The surface covered by the nanobody, on a C-type lectin domain-containing protein from Percomorphaceae, comprised one face of a helix, a short stretch of strand and the neighbouring loops. All structures and changes in binding described here came from computational prediction, and none was measured at the bench.

Target sequence: AFCVYLFYLLKTCPDGWKRFESTCYLVSVETASWERGWQDCTSRGADLVIVDRAEEQTFLTIILEQDTWIGLTDRDQEGSWKWSDGTPLTLATGQPDNGGGHPQIGEEDCATSSPYRGTGKNWNDLPCDASKPWICEKNAN

Starting nanobody sequence: QLQLVESGGGLVQAGGSMRLSCAASRNIDGAYVGWHRQAPGKQRELVAKIYKTSTYYADSVKGRFTISRDNTKNTVYLQMNSLKVEDTAVYYCAAFEFSEGKLYWGQGTQVTVSS

Residues were numbered sequentially along each chain, not by an antibody scheme, and all mutations were in the binder. Each candidate was made from, and compared with, the best design so far, termed the incumbent.

The first candidate combined A to Y at position 58 with L to Y at position 103, and the modelled interface deteriorated sharply. Binder A58 in CDR2 had only grazed target Y116, while L103 in CDR3 had rested on target T58. The candidate could not be placed reliably on the target. Either added ring may have been too bulky, but their effects could not be separated.

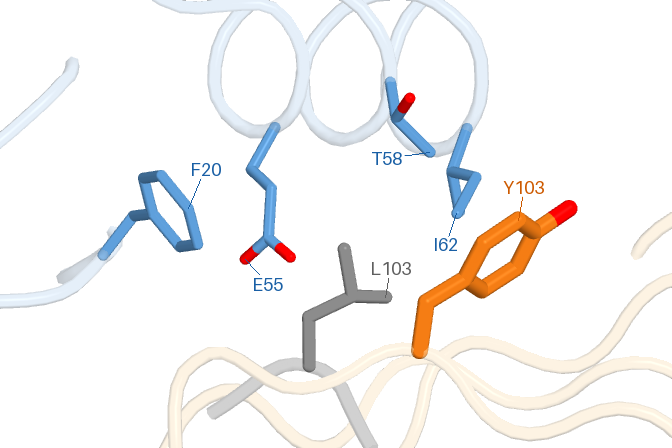
L to Y at position 103, with the old side chain in gray, the new one in orange and target F20, E55, T58 and I62 in blue. Dashes in these pictures mark polar contacts in a single prediction; the text counts only contacts that most of the models share.

Mutation of D to E at position 29 left predicted affinity essentially unchanged. Neither acidic residue made a persistent contact from this CDR1 site, so the extra methylene presumably had nothing to act on.

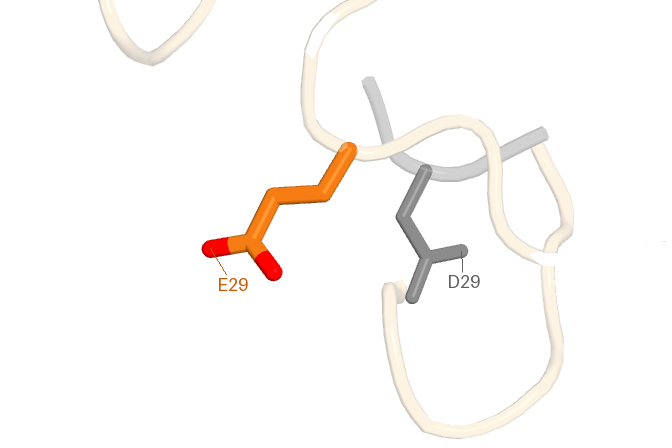
D to E at position 29, with no target residue near enough to draw.

G to L at position 101 was expected to reduce affinity greatly. This CDR3 glycine had formed a main-chain hydrogen bond with the backbone of target E21, whereas the leucine variant had no dependable binding orientation. Glycine permits close approach and unusual backbone angles, either of which the loop may have needed.

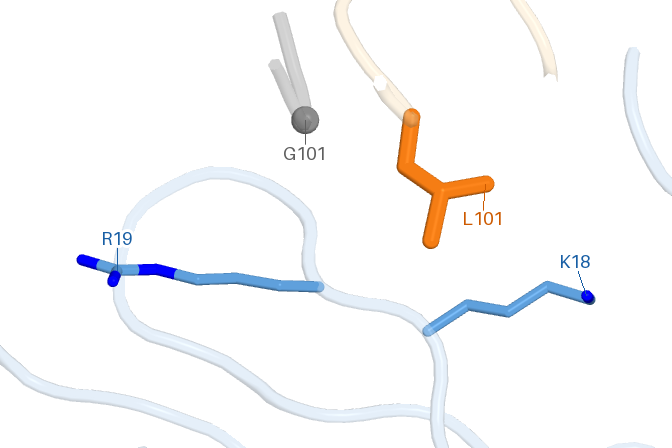
G to L at position 101, beside target K18 and R19.

With Y to N at position 56, the modelled interface improved greatly, and this candidate replaced the starting design as the incumbent. Both side chains lay against target Y116 from CDR2, but with asparagine in place, binder K49 gained a hydrogen bond to that tyrosine. A compact polar amide may have accommodated the target's ring better than another large aromatic did.

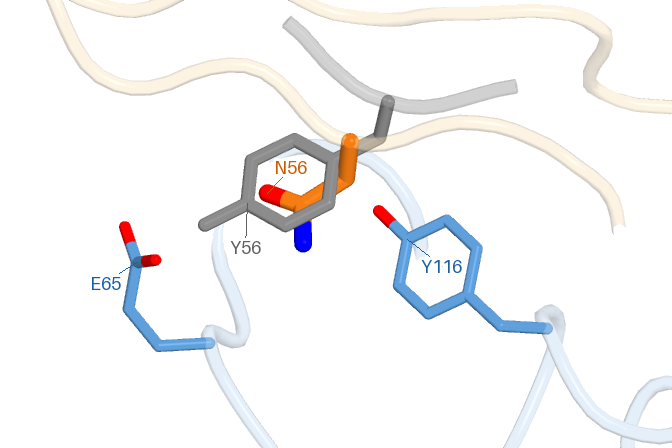
Y to N at position 56, with target E65 and Y116.

S to N at position 54 made no appreciable difference to the modelled interface. The CDR2 serine had brushed target E65, and asparagine kept no steady contact. Binder K49 also lost its hydrogen bond and packing with target Y116, which suggested that those contacts alone did not explain the preceding gain.

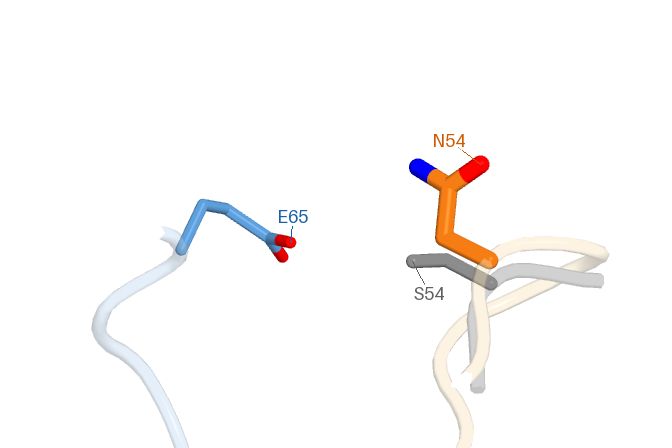
S to N at position 54, near target E65.

Pairing F to L at position 96 with L to V at position 103 was expected to reduce affinity. Binder F96 had lain against target F20, F59 and I63, whereas leucine reached F59 and I62. Valine at 103 kept target F20 but exchanged T58 for I62. Elsewhere, binder H36 and F98 lost their packing on target I62 and F59, respectively, and binder E45 lost a hydrogen bond to the backbone of target G120. Together, the smaller CDR3 side chains probably filled this hydrophobic patch less well.

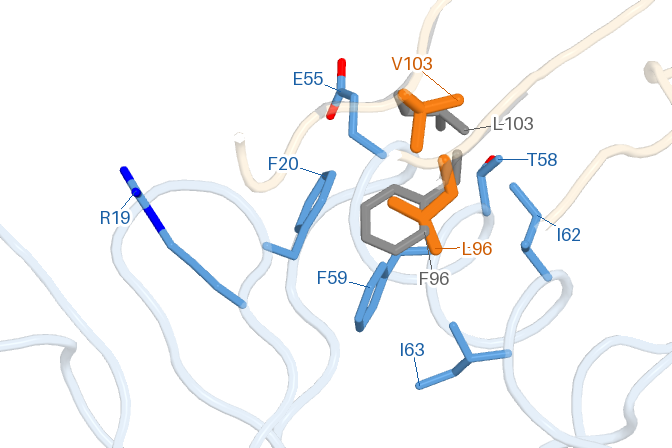
F to L at position 96 and L to V at position 103, with target R19, F20, E55, T58, F59, I62 and I63.

After mutation of G to R at position 101, the modelled interface deteriorated severely. The backbone bond to target E21 survived, but the arginine pressed against target R19, bringing like charges together. Binder E100 lost its backbone hydrogen bond to R19, and binder K49 parted from target Y116. Repulsion may have contributed, although the similar result with uncharged leucine pointed to bulk or lost flexibility as the shared cause.

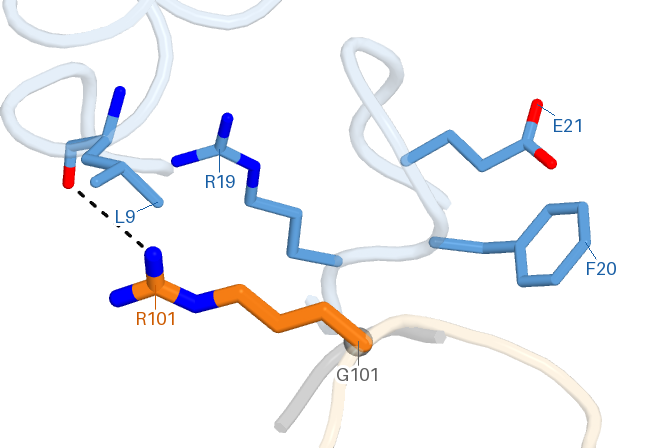
G to R at position 101, among target L9, R19, F20 and E21.

A candidate carrying Y to F at position 32 and E to D at position 100 matched the incumbent in predicted affinity. The CDR1 ring still met target I62 and I63 without its hydroxyl, and the bond from position 100 to target R19, made through the binder's backbone, survived the shorter side chain. Binder E45 gained a hydrogen bond to the backbone of target T119, while K49 disengaged from target Y116 and binder W105 lost its bond to target E55. Neither mutation was retained.

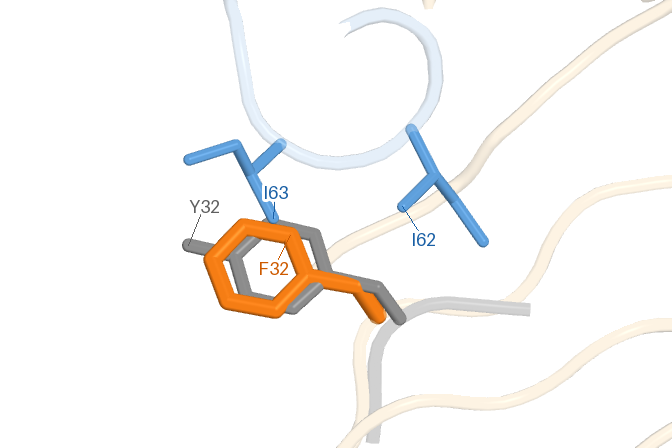
Y to F at position 32, beside target I62 and I63.

A large reduction in affinity was predicted for F to L at position 98 with L to D at position 103. Binder F98 had contacted target K18, F59 and I63, and binder L103 had covered target F20 and T58. No reliable complex emerged for the candidate. A carboxylate on a largely nonpolar surface would plausibly be costly, but neither mutation was tested alone.

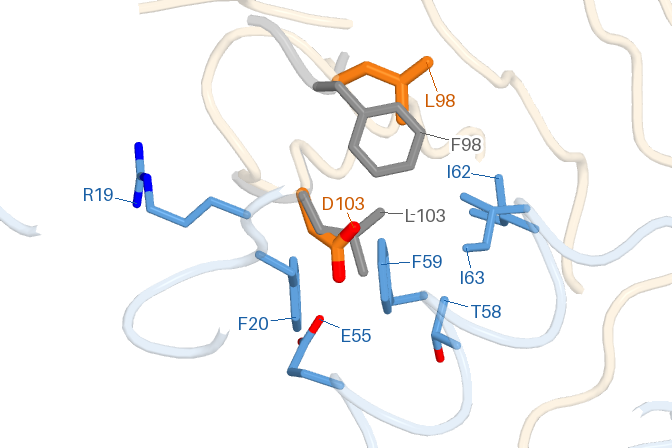
F to L at position 98 and L to D at position 103, superimposed on the incumbent's pose, with target R19, F20, E55, T58, F59, I62 and I63.

K to L at position 52 together with F to P at position 98 was expected to enhance affinity, and both passed into the new incumbent. Position 52 in CDR2 had no lasting target contact before or after. Proline gave up the phenylalanine's packing and only skimmed target R19, while binder Y32 gained contact with target K18 and binder H36 left target I62. These contacts did not readily explain the gain; proline may have restrained CDR3 in a favorable shape.

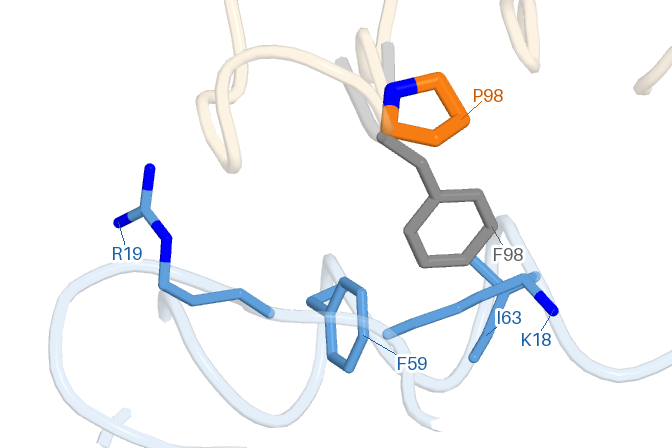
F to P at position 98, with target K18, R19, F59 and I63.

S to N at position 54, repeated on this background, was again neutral for predicted affinity. Both residues made only glancing contact with target E65, consistent with a position on the rim of the interface.

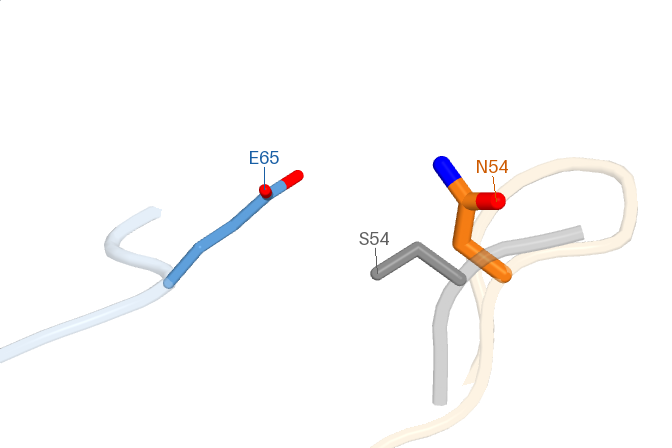
S to N at position 54, alongside target E65.

Reverting L to K at position 52 left the modelled interface about as good as before, and the incumbent kept its leucine. Neither residue engaged the target steadily. Because this candidate retained P98, it indicated that the proline accounted for the earlier pair's advantage.

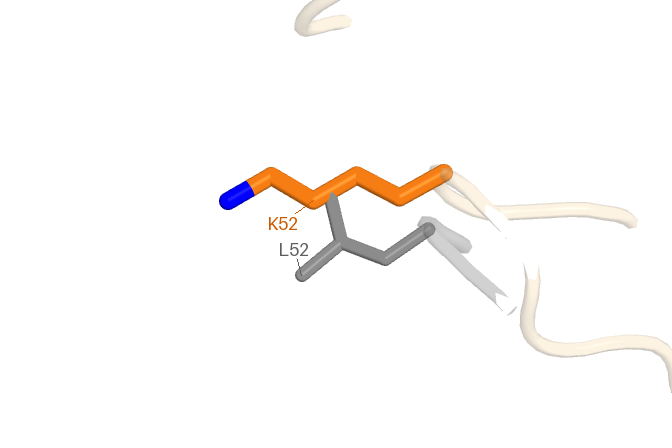
L to K at position 52, with no target residue within drawing distance.

When Y to F at position 32 accompanied G to F at position 101, the modelled interface deteriorated markedly. Binder F32 held target I62 and I63 but lost K18. Binder F101 lay against target R19 and F20 and kept the backbone bond to E21, and binder L103 gained contact with target E55, yet the bond from binder E100 to target R19 disappeared. Earlier candidates made loss of the glycine the likelier cause, although this pair did not isolate it.

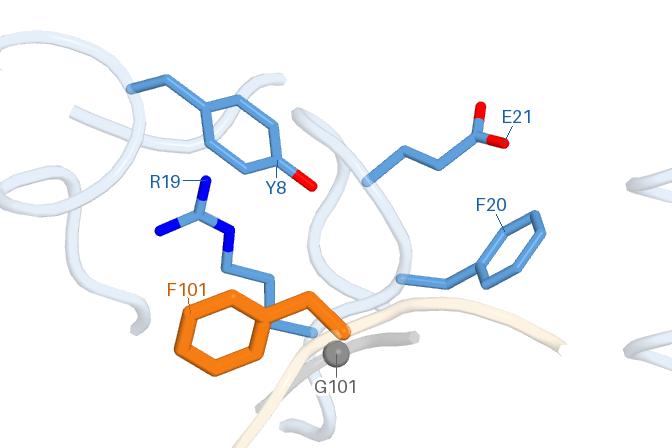
G to F at position 101, with target Y8, R19, F20 and E21.

K to W at position 102 was expected neither to enhance nor to reduce affinity, and was not carried forward. The CDR3 lysine had lacked a stable partner, whereas tryptophan spread over target Y5, Y8 and E21, and binder E100 gained a hydrogen bond to target Y5. Why these additions brought no benefit was unclear.

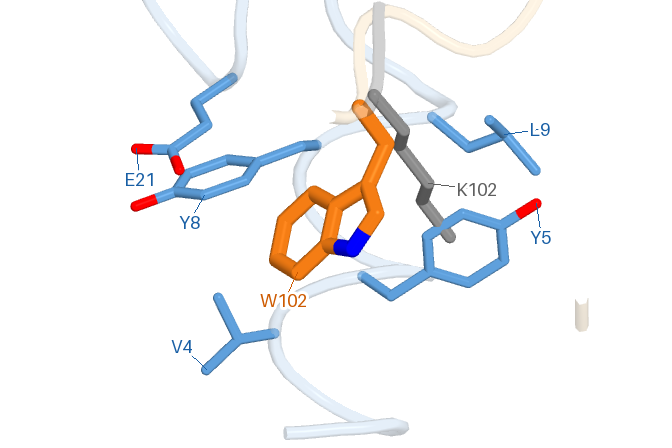
K to W at position 102, with target V4, Y5, Y8, L9 and E21.

Combining Y to M at position 51 with F to V at position 96 caused a steep deterioration of the modelled interface. The CDR2 methionine reached target E65, where tyrosine had made no consistent contact. Valine met target F59 and I62 but relinquished F20 and I63. Binder H36 regained target I62, while binder E100 lost its backbone bond to target R19. As with leucine at 96, an underfilled hydrophobic patch was plausible, though a cost from methionine could not be excluded.

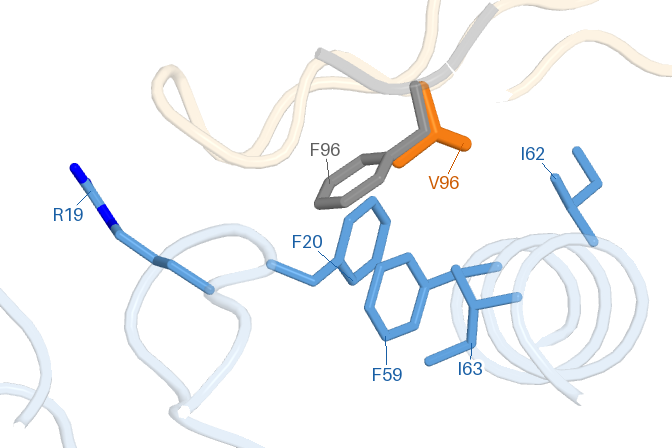
F to V at position 96, with target R19, F20, F59, I62 and I63.

The best design of the series carried Y to N at position 56, K to L at position 52 and F to P at position 98. Its modelled interface was far better than that of the starting design, and was predicted with moderate confidence.

Final nanobody sequence: QLQLVESGGGLVQAGGSMRLSCAASRNIDGAYVGWHRQAPGKQRELVAKIYLTSTNYADSVKGRFTISRDNTKNTVYLQMNSLKVEDTAVYYCAAFEPSEGKLYWGQGTQVTVSS

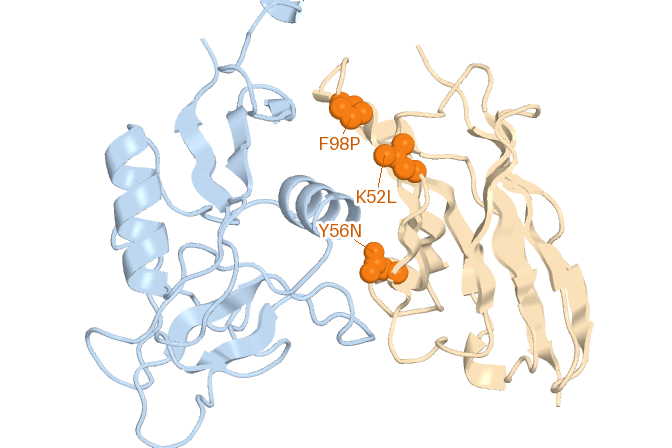
The final complex, with the target in pale blue, the binder in pale orange and side chains that differ from the start as orange spheres.

Overall, the predictions favored a binder that covered the target's helix and adjacent F20 with aromatic and aliphatic side chains: a ring at position 32, F96 and L103, supported by framework L46 and W105. Binder positions 100 and 101 held target R19 and E21 through backbone hydrogen bonds, with either acidic residue accepted at 100, glycine preferred at 101 and proline preferred to phenylalanine at nearby 98. Target Y116 was best served by a compact polar asparagine at binder position 56, which both packed against it and hydrogen-bonded to it in the final model, while binder K49 bonded to the backbone of target T61 and L64. Binder positions 29, 52, 54 and 102 tolerated the mutations tried. The predictions argued most clearly against a large side chain at 101 and, on the evidence of paired mutations only, against shrinking F96 or replacing L103 with a smaller, aromatic or acidic residue.